Designing an antibody Fv against a HEPN domain-containing protein

The target was a HEPN domain-containing protein from Desulfovibrionaceae.

Target sequence: MNTVPALLVKAADSLRAARLLASEGHFDFAMSRAYFIMHYVAEAFLLTQKLDVHDPEGVVDAFGQRFAYTSVLPPVFHRWLVEAEGLRNKADFETDTGLTPEIVAEQIDRARAFMHLAREELSEATK

Starting Fv, numbered sequentially along each chain: VH: QVQLVQSGAEVKKPGASVKVSCKAFGYTSTSGFTHWVRQAPGQGLEWVGWIHLLVGETNYAQKFQGRVTMTRDTSISTAYMELSRLRSDDTAVYYCARDKGLTRFLDIWGQGTMVTVSS VL: DIQMTQSPSSVSASVGDRVTIACRASESISNDLNWYQQRPGKAPQLLIYAASTLQSGVPSRFSGSGSGTDFTLTINSLQPEDFATYYCQQVQGLPLTFGGGTKLEIK

All structures and binding outcomes described here were predicted by computation, and none was measured in an experiment.

Step 1. Heavy-chain K100I, in CDR-H3, was predicted to impair binding. In the starting design, which served as the first template, Lys100 formed a salt bridge with target Glu124. Isoleucine has no charge to offer a carboxylate, and the variant could not be placed reliably on the target. Losing the ion pair may have been the cost in this setting. The template kept its lysine.

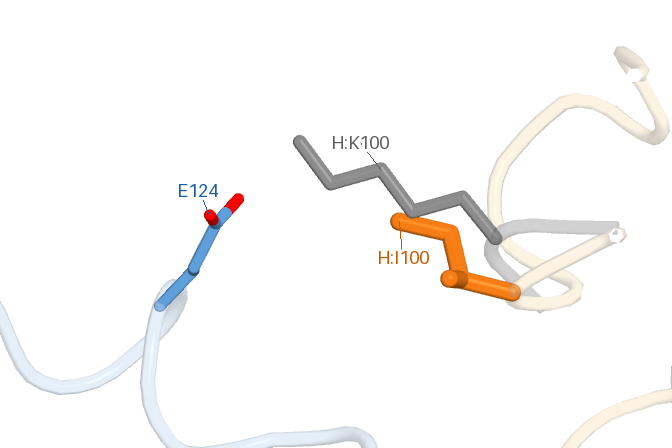
Heavy-chain K100I is laid onto the earlier design's pose near target Glu124, with the old side chain in gray, the new one in orange and the target in blue. These views use one predicted model apiece and draw its polar contacts as dashes; the text follows the consensus of the predictions, so the two can differ.

Step 2. Heavy-chain S29F, in CDR-H1, was predicted to be deleterious. Ser29 had no persistent contact with the target, and the phenylalanine variant had no well-defined binding mode, so the contacts did not explain the result. The change was dropped.

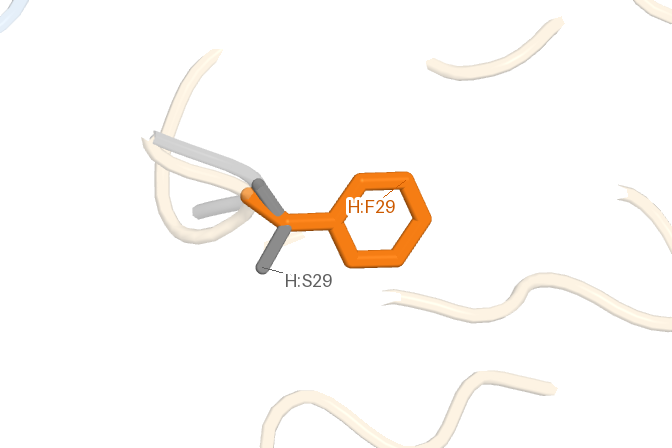
Heavy-chain S29F is laid onto the earlier design's pose, with no target residue near enough to draw.

Step 3. Heavy-chain T103R + light-chain T53S, in CDR-H3 and CDR-L2 respectively, was predicted to improve binding. Neither position touched the target consistently, before or after. Elsewhere, heavy-chain Ser31 gained backbone and side-chain hydrogen bonds to target Glu120, and light-chain Leu94 came to rest against target Ser71. The benefit may therefore have come indirectly, from an adjustment in how the loops sat, and could not be assigned to either change alone. Both entered the template.

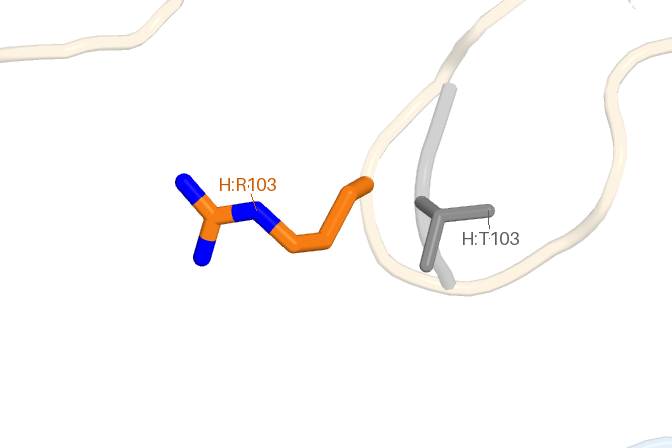
Heavy-chain T103R is shown, with no target residue within drawing range.

Step 4. Heavy-chain S29F, now made on the updated template, was predicted to destabilize the complex severely. Ser29 only grazed target Glu120, and with phenylalanine the Fv again lacked a dependable placement. So faint a contact hardly accounted for so large a penalty. Perhaps a bulky, wholly nonpolar ring suited this part of CDR-H1 poorly. Serine stayed.

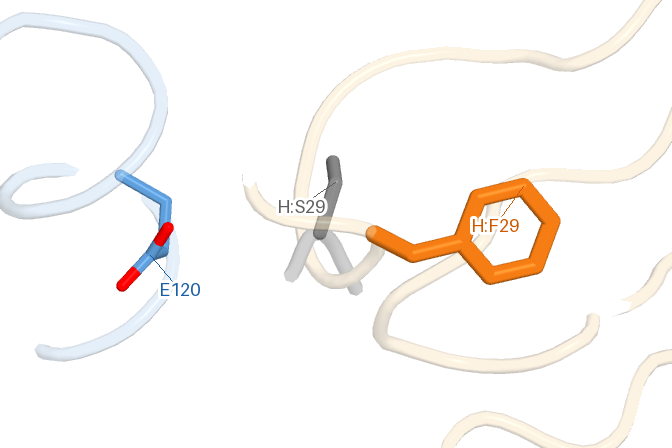
Heavy-chain S29F is shown beside target Glu120.

Step 5. Heavy-chain D99M, near the base of CDR-H3, was predicted to be beneficial. Neither aspartate nor methionine engaged the target steadily, and some contacts elsewhere disappeared: the backbone hydrogen bond from heavy-chain Ser31 to target Glu120, the packing of heavy-chain Leu102 against target Leu73, and the hydrogen bond from heavy-chain Arg104 to the backbone of target Thr70. These losses did not explain a gain. Removing a negative charge may have helped near a target surface bearing Glu120, Glu121 and Glu124, or methionine may have supported the loop better. Met99 was carried forward.

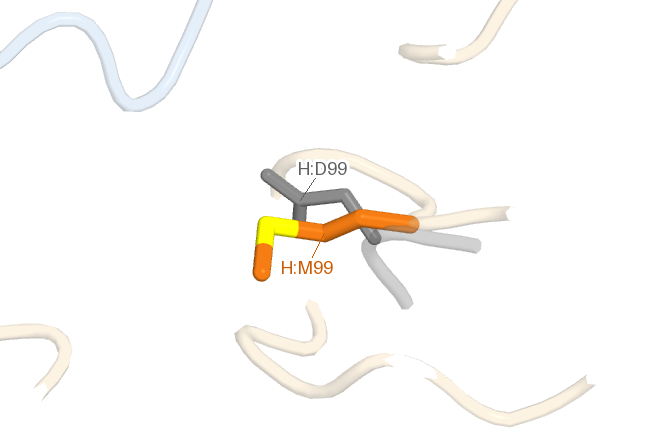
Heavy-chain D99M is shown, with no target residue close enough to appear.

Step 6. Heavy-chain T30H, in CDR-H1, was predicted to be neutral. Thr30 had hydrogen-bonded to target His116, whereas His30 used its backbone to bond to target Glu120. Heavy-chain Ser31 also recovered its backbone hydrogen bond to that glutamate. The polar contacts gained apparently balanced what was lost, and the template retained threonine.

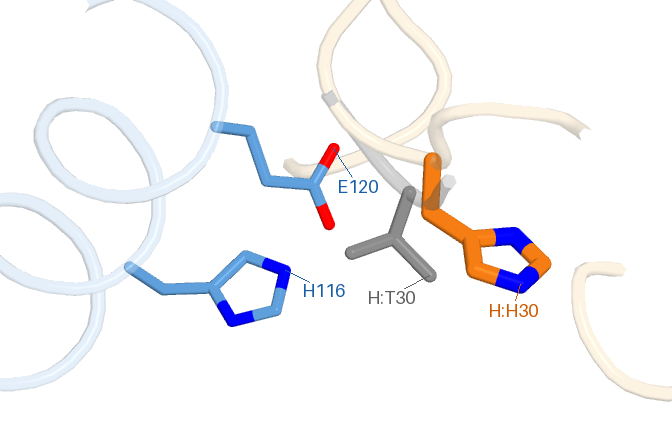
Heavy-chain T30H is shown with target His116 and Glu120.

Step 7. Heavy-chain L54H+K100D was predicted to impair binding greatly. Leu54, in CDR-H2, had nestled against target His116 and Leu117, while Lys100 lay along target Glu124 and formed a salt bridge with it. The variant's position on the target was uncertain. Histidine put a polar ring where an aliphatic side chain had fitted, and aspartate could have turned attraction to Glu124 into repulsion. Either or both might have been responsible, and neither was kept.

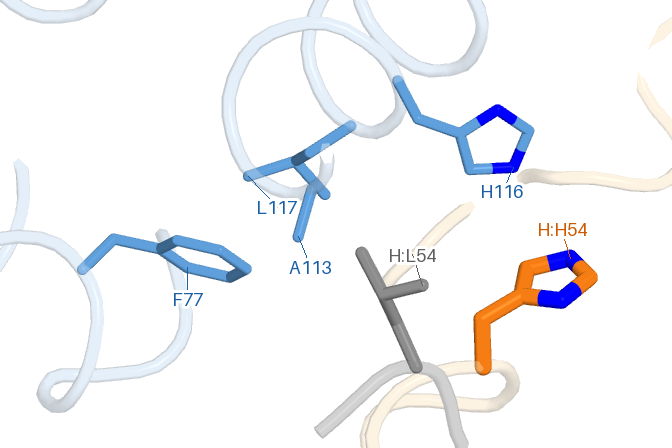
Heavy-chain L54H is shown among target Phe77, Ala113, His116 and Leu117.

Step 8. Light-chain D32K, in CDR-L1, was predicted to stabilize the complex. Neither the old nor the new residue made lasting contact with the target, so no direct interaction accounted for the gain. Like steps 3 and 5, this one made the Fv more positive, which may have favored its approach to the target's glutamates. Lys32 joined the template.

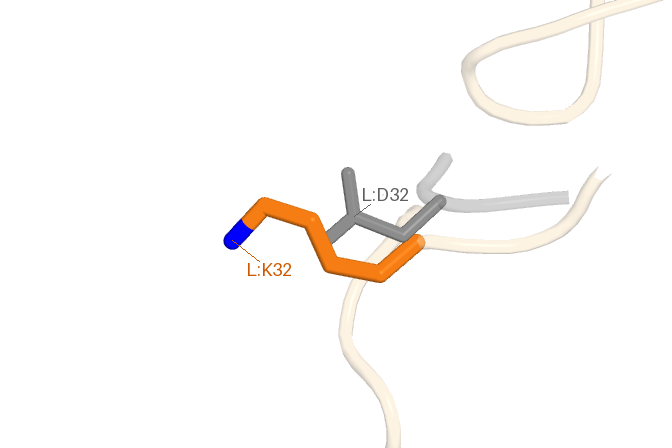
Light-chain D32K is shown, with the target too distant to be drawn.

Step 9. Heavy-chain T30E+R104E was predicted to leave binding about the same. Glu30 preserved the hydrogen bond that threonine had made to target His116. In CDR-H3, Arg104 had bonded to the backbone of target Ser71 and leaned on target Val72, whereas Glu104 merely brushed that valine. The changes might each have been harmless, or might have offset one another. Since they made the Fv more negative without a penalty, net charge alone seemed an incomplete guide. The template was unchanged.

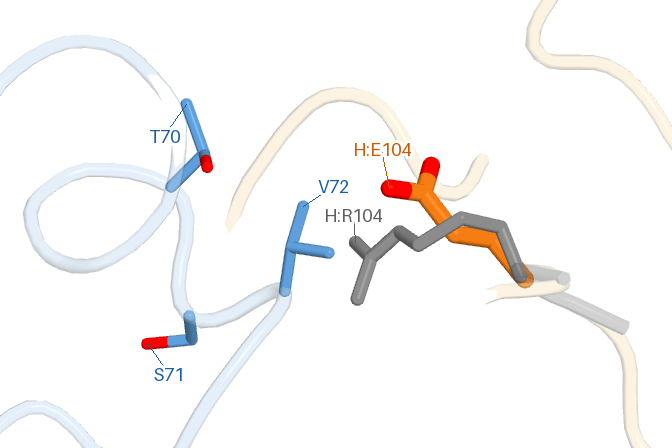
Heavy-chain R104E is shown with target Thr70, Ser71 and Val72.

Step 10. Heavy-chain F33I, in CDR-H1, was predicted to be strongly deleterious. The ring of Phe33 had covered target Val72, Leu73 and Pro74, a nonpolar stretch of loop, and no trustworthy arrangement of the complex emerged with isoleucine. Although also hydrophobic, isoleucine is smaller and branches close to the backbone, so it probably could not replace the broad, flat face of the ring. Phenylalanine was retained.

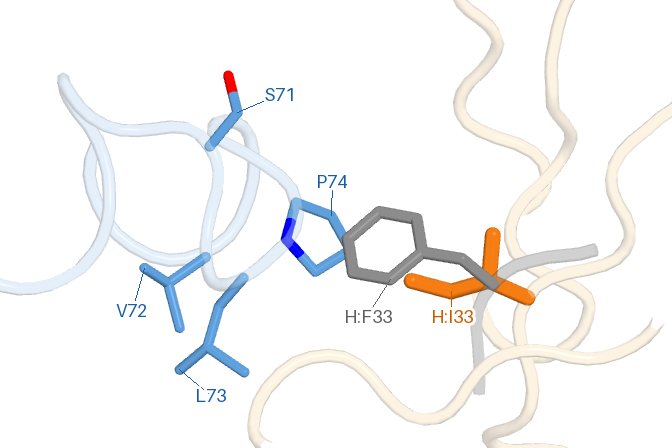
Heavy-chain F33I is shown against target Ser71, Val72, Leu73 and Pro74.

Step 11. For heavy-chain S29H, the predicted effect was neutral. In this template Ser29 hydrogen-bonded to target Glu120, and histidine gave up that bond without finding another steady partner. The bond thus seemed to contribute little. Tolerance of histidine also suggested that the trouble with phenylalanine lay in its hydrophobicity or somewhat greater size, although the templates differed. Serine remained.

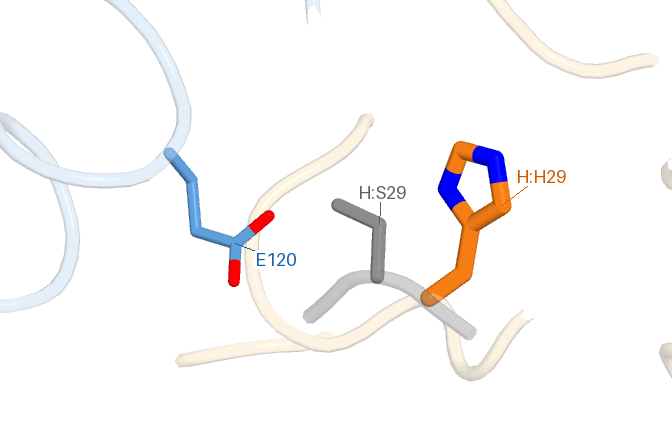
Heavy-chain S29H is shown next to target Glu120.

Step 12. Heavy-chain R104T was predicted to destabilize the complex. Arginine's hydrogen bond to the backbone of target Ser71 vanished, and its packing against target Val72 dwindled to a glancing touch. Glutamate had lost the same contacts in step 9 without a net cost, so these losses were not clearly the cause. A long, flexible side chain may have suited the loop better than short, branched threonine, or T30E may have masked a penalty earlier. The template kept Arg104.

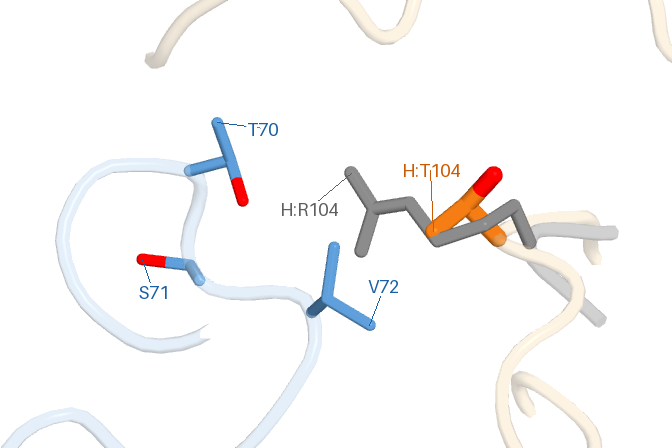
Heavy-chain R104T is shown near target Thr70, Ser71 and Val72.

Step 13. Heavy-chain R103G was predicted to have no appreciable effect on binding. Arg103 had only skimmed target Glu124, and glycine made no sustained contact. Removing the whole side chain at little cost suggested that it contributed little in this template, a further reason not to credit it alone for step 3. Arginine was left in place.

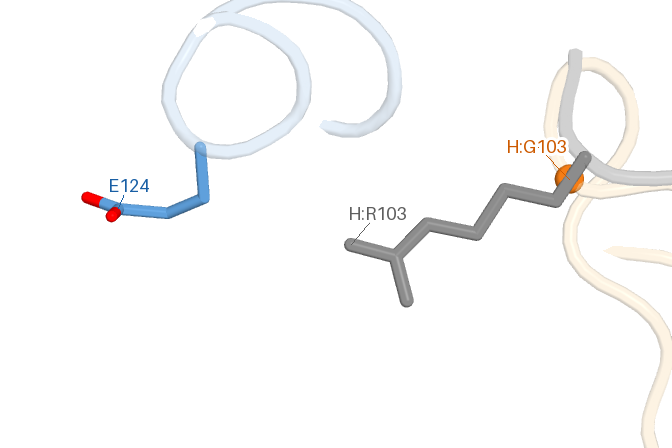
Heavy-chain R103G is shown with target Glu124.

Step 14. Heavy-chain K100I, the change from step 1 applied to the current template, was predicted to improve binding. By now Lys100 hydrogen-bonded to the backbone of target Glu120 and no longer formed its salt bridge with target Glu124. Ile100 packed against Glu124, presumably along the nonpolar part of that side chain. Heavy-chain Arg103 also settled against Glu124, while heavy-chain Arg104 lost its hydrogen bond to the backbone of target Ser71. A plausible reading was that lysine had become dispensable, with Arg103, absent in step 1, available to pair with the glutamate. Ile100 was adopted.

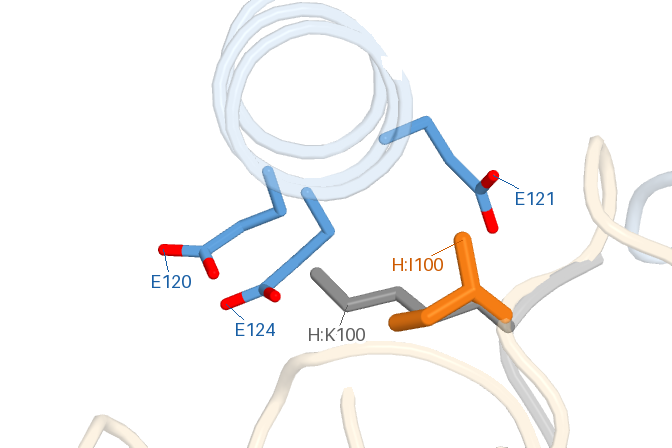
Heavy-chain K100I is shown with target Glu120, Glu121 and Glu124.

The best design came from step 14 and combined heavy-chain D99M+K100I+T103R with light-chain D32K+T53S. It was predicted to bind far better than the starting Fv, and its interface was modelled with confidence.

Final sequence: VH: QVQLVQSGAEVKKPGASVKVSCKAFGYTSTSGFTHWVRQAPGQGLEWVGWIHLLVGETNYAQKFQGRVTMTRDTSISTAYMELSRLRSDDTAVYYCARMIGLRRFLDIWGQGTMVTVSS VL: DIQMTQSPSSVSASVGDRVTIACRASESISNKLNWYQQRPGKAPQLLIYAASSLQSGVPSRFSGSGSGTDFTLTINSLQPEDFATYYCQQVQGLPLTFGGGTKLEIK

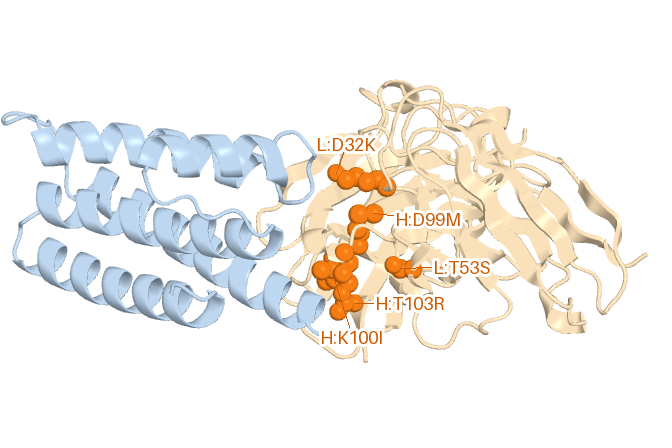
The whole final complex is shown with the target in pale blue, the binder in pale orange and the side chains that differ from the start as orange spheres.

The predictions favored an interface carried by the heavy chain, with aromatic and aliphatic side chains covering the target's nonpolar surface. Heavy-chain Phe33 lay across target Val72, Leu73 and Pro74, and had the clearest case for needing a ring. Heavy-chain Leu54 met target His116 and Leu117 and was probably best left aliphatic. Other heavy-chain contacts were never varied: Trp50 and His52 rested on target Pro75 and Pro74 respectively, Val55 on target Pro74, Val76, Phe77 and Trp80, and Leu102 on target Phe45 and Phe67. Heavy-chain Glu57, also unchanged, supplied a salt bridge to target Arg79.

At the target's acidic helix, the predictions favored packing combined with a positive partner for Glu124. In the final model, heavy-chain Arg103 provided that salt bridge and Ile100 added packing, while the backbones of heavy-chain Gly101 and Leu102 hydrogen-bonded to target Glu121. Away from direct contact, methionine at heavy-chain 99 and lysine at light-chain 32 were preferred to aspartate. The heavy-chain changes to avoid, by these predictions, were S29F, F33I, R104T and the pair L54H+K100D, along with K100I while lysine still supplied the salt bridge to target Glu124.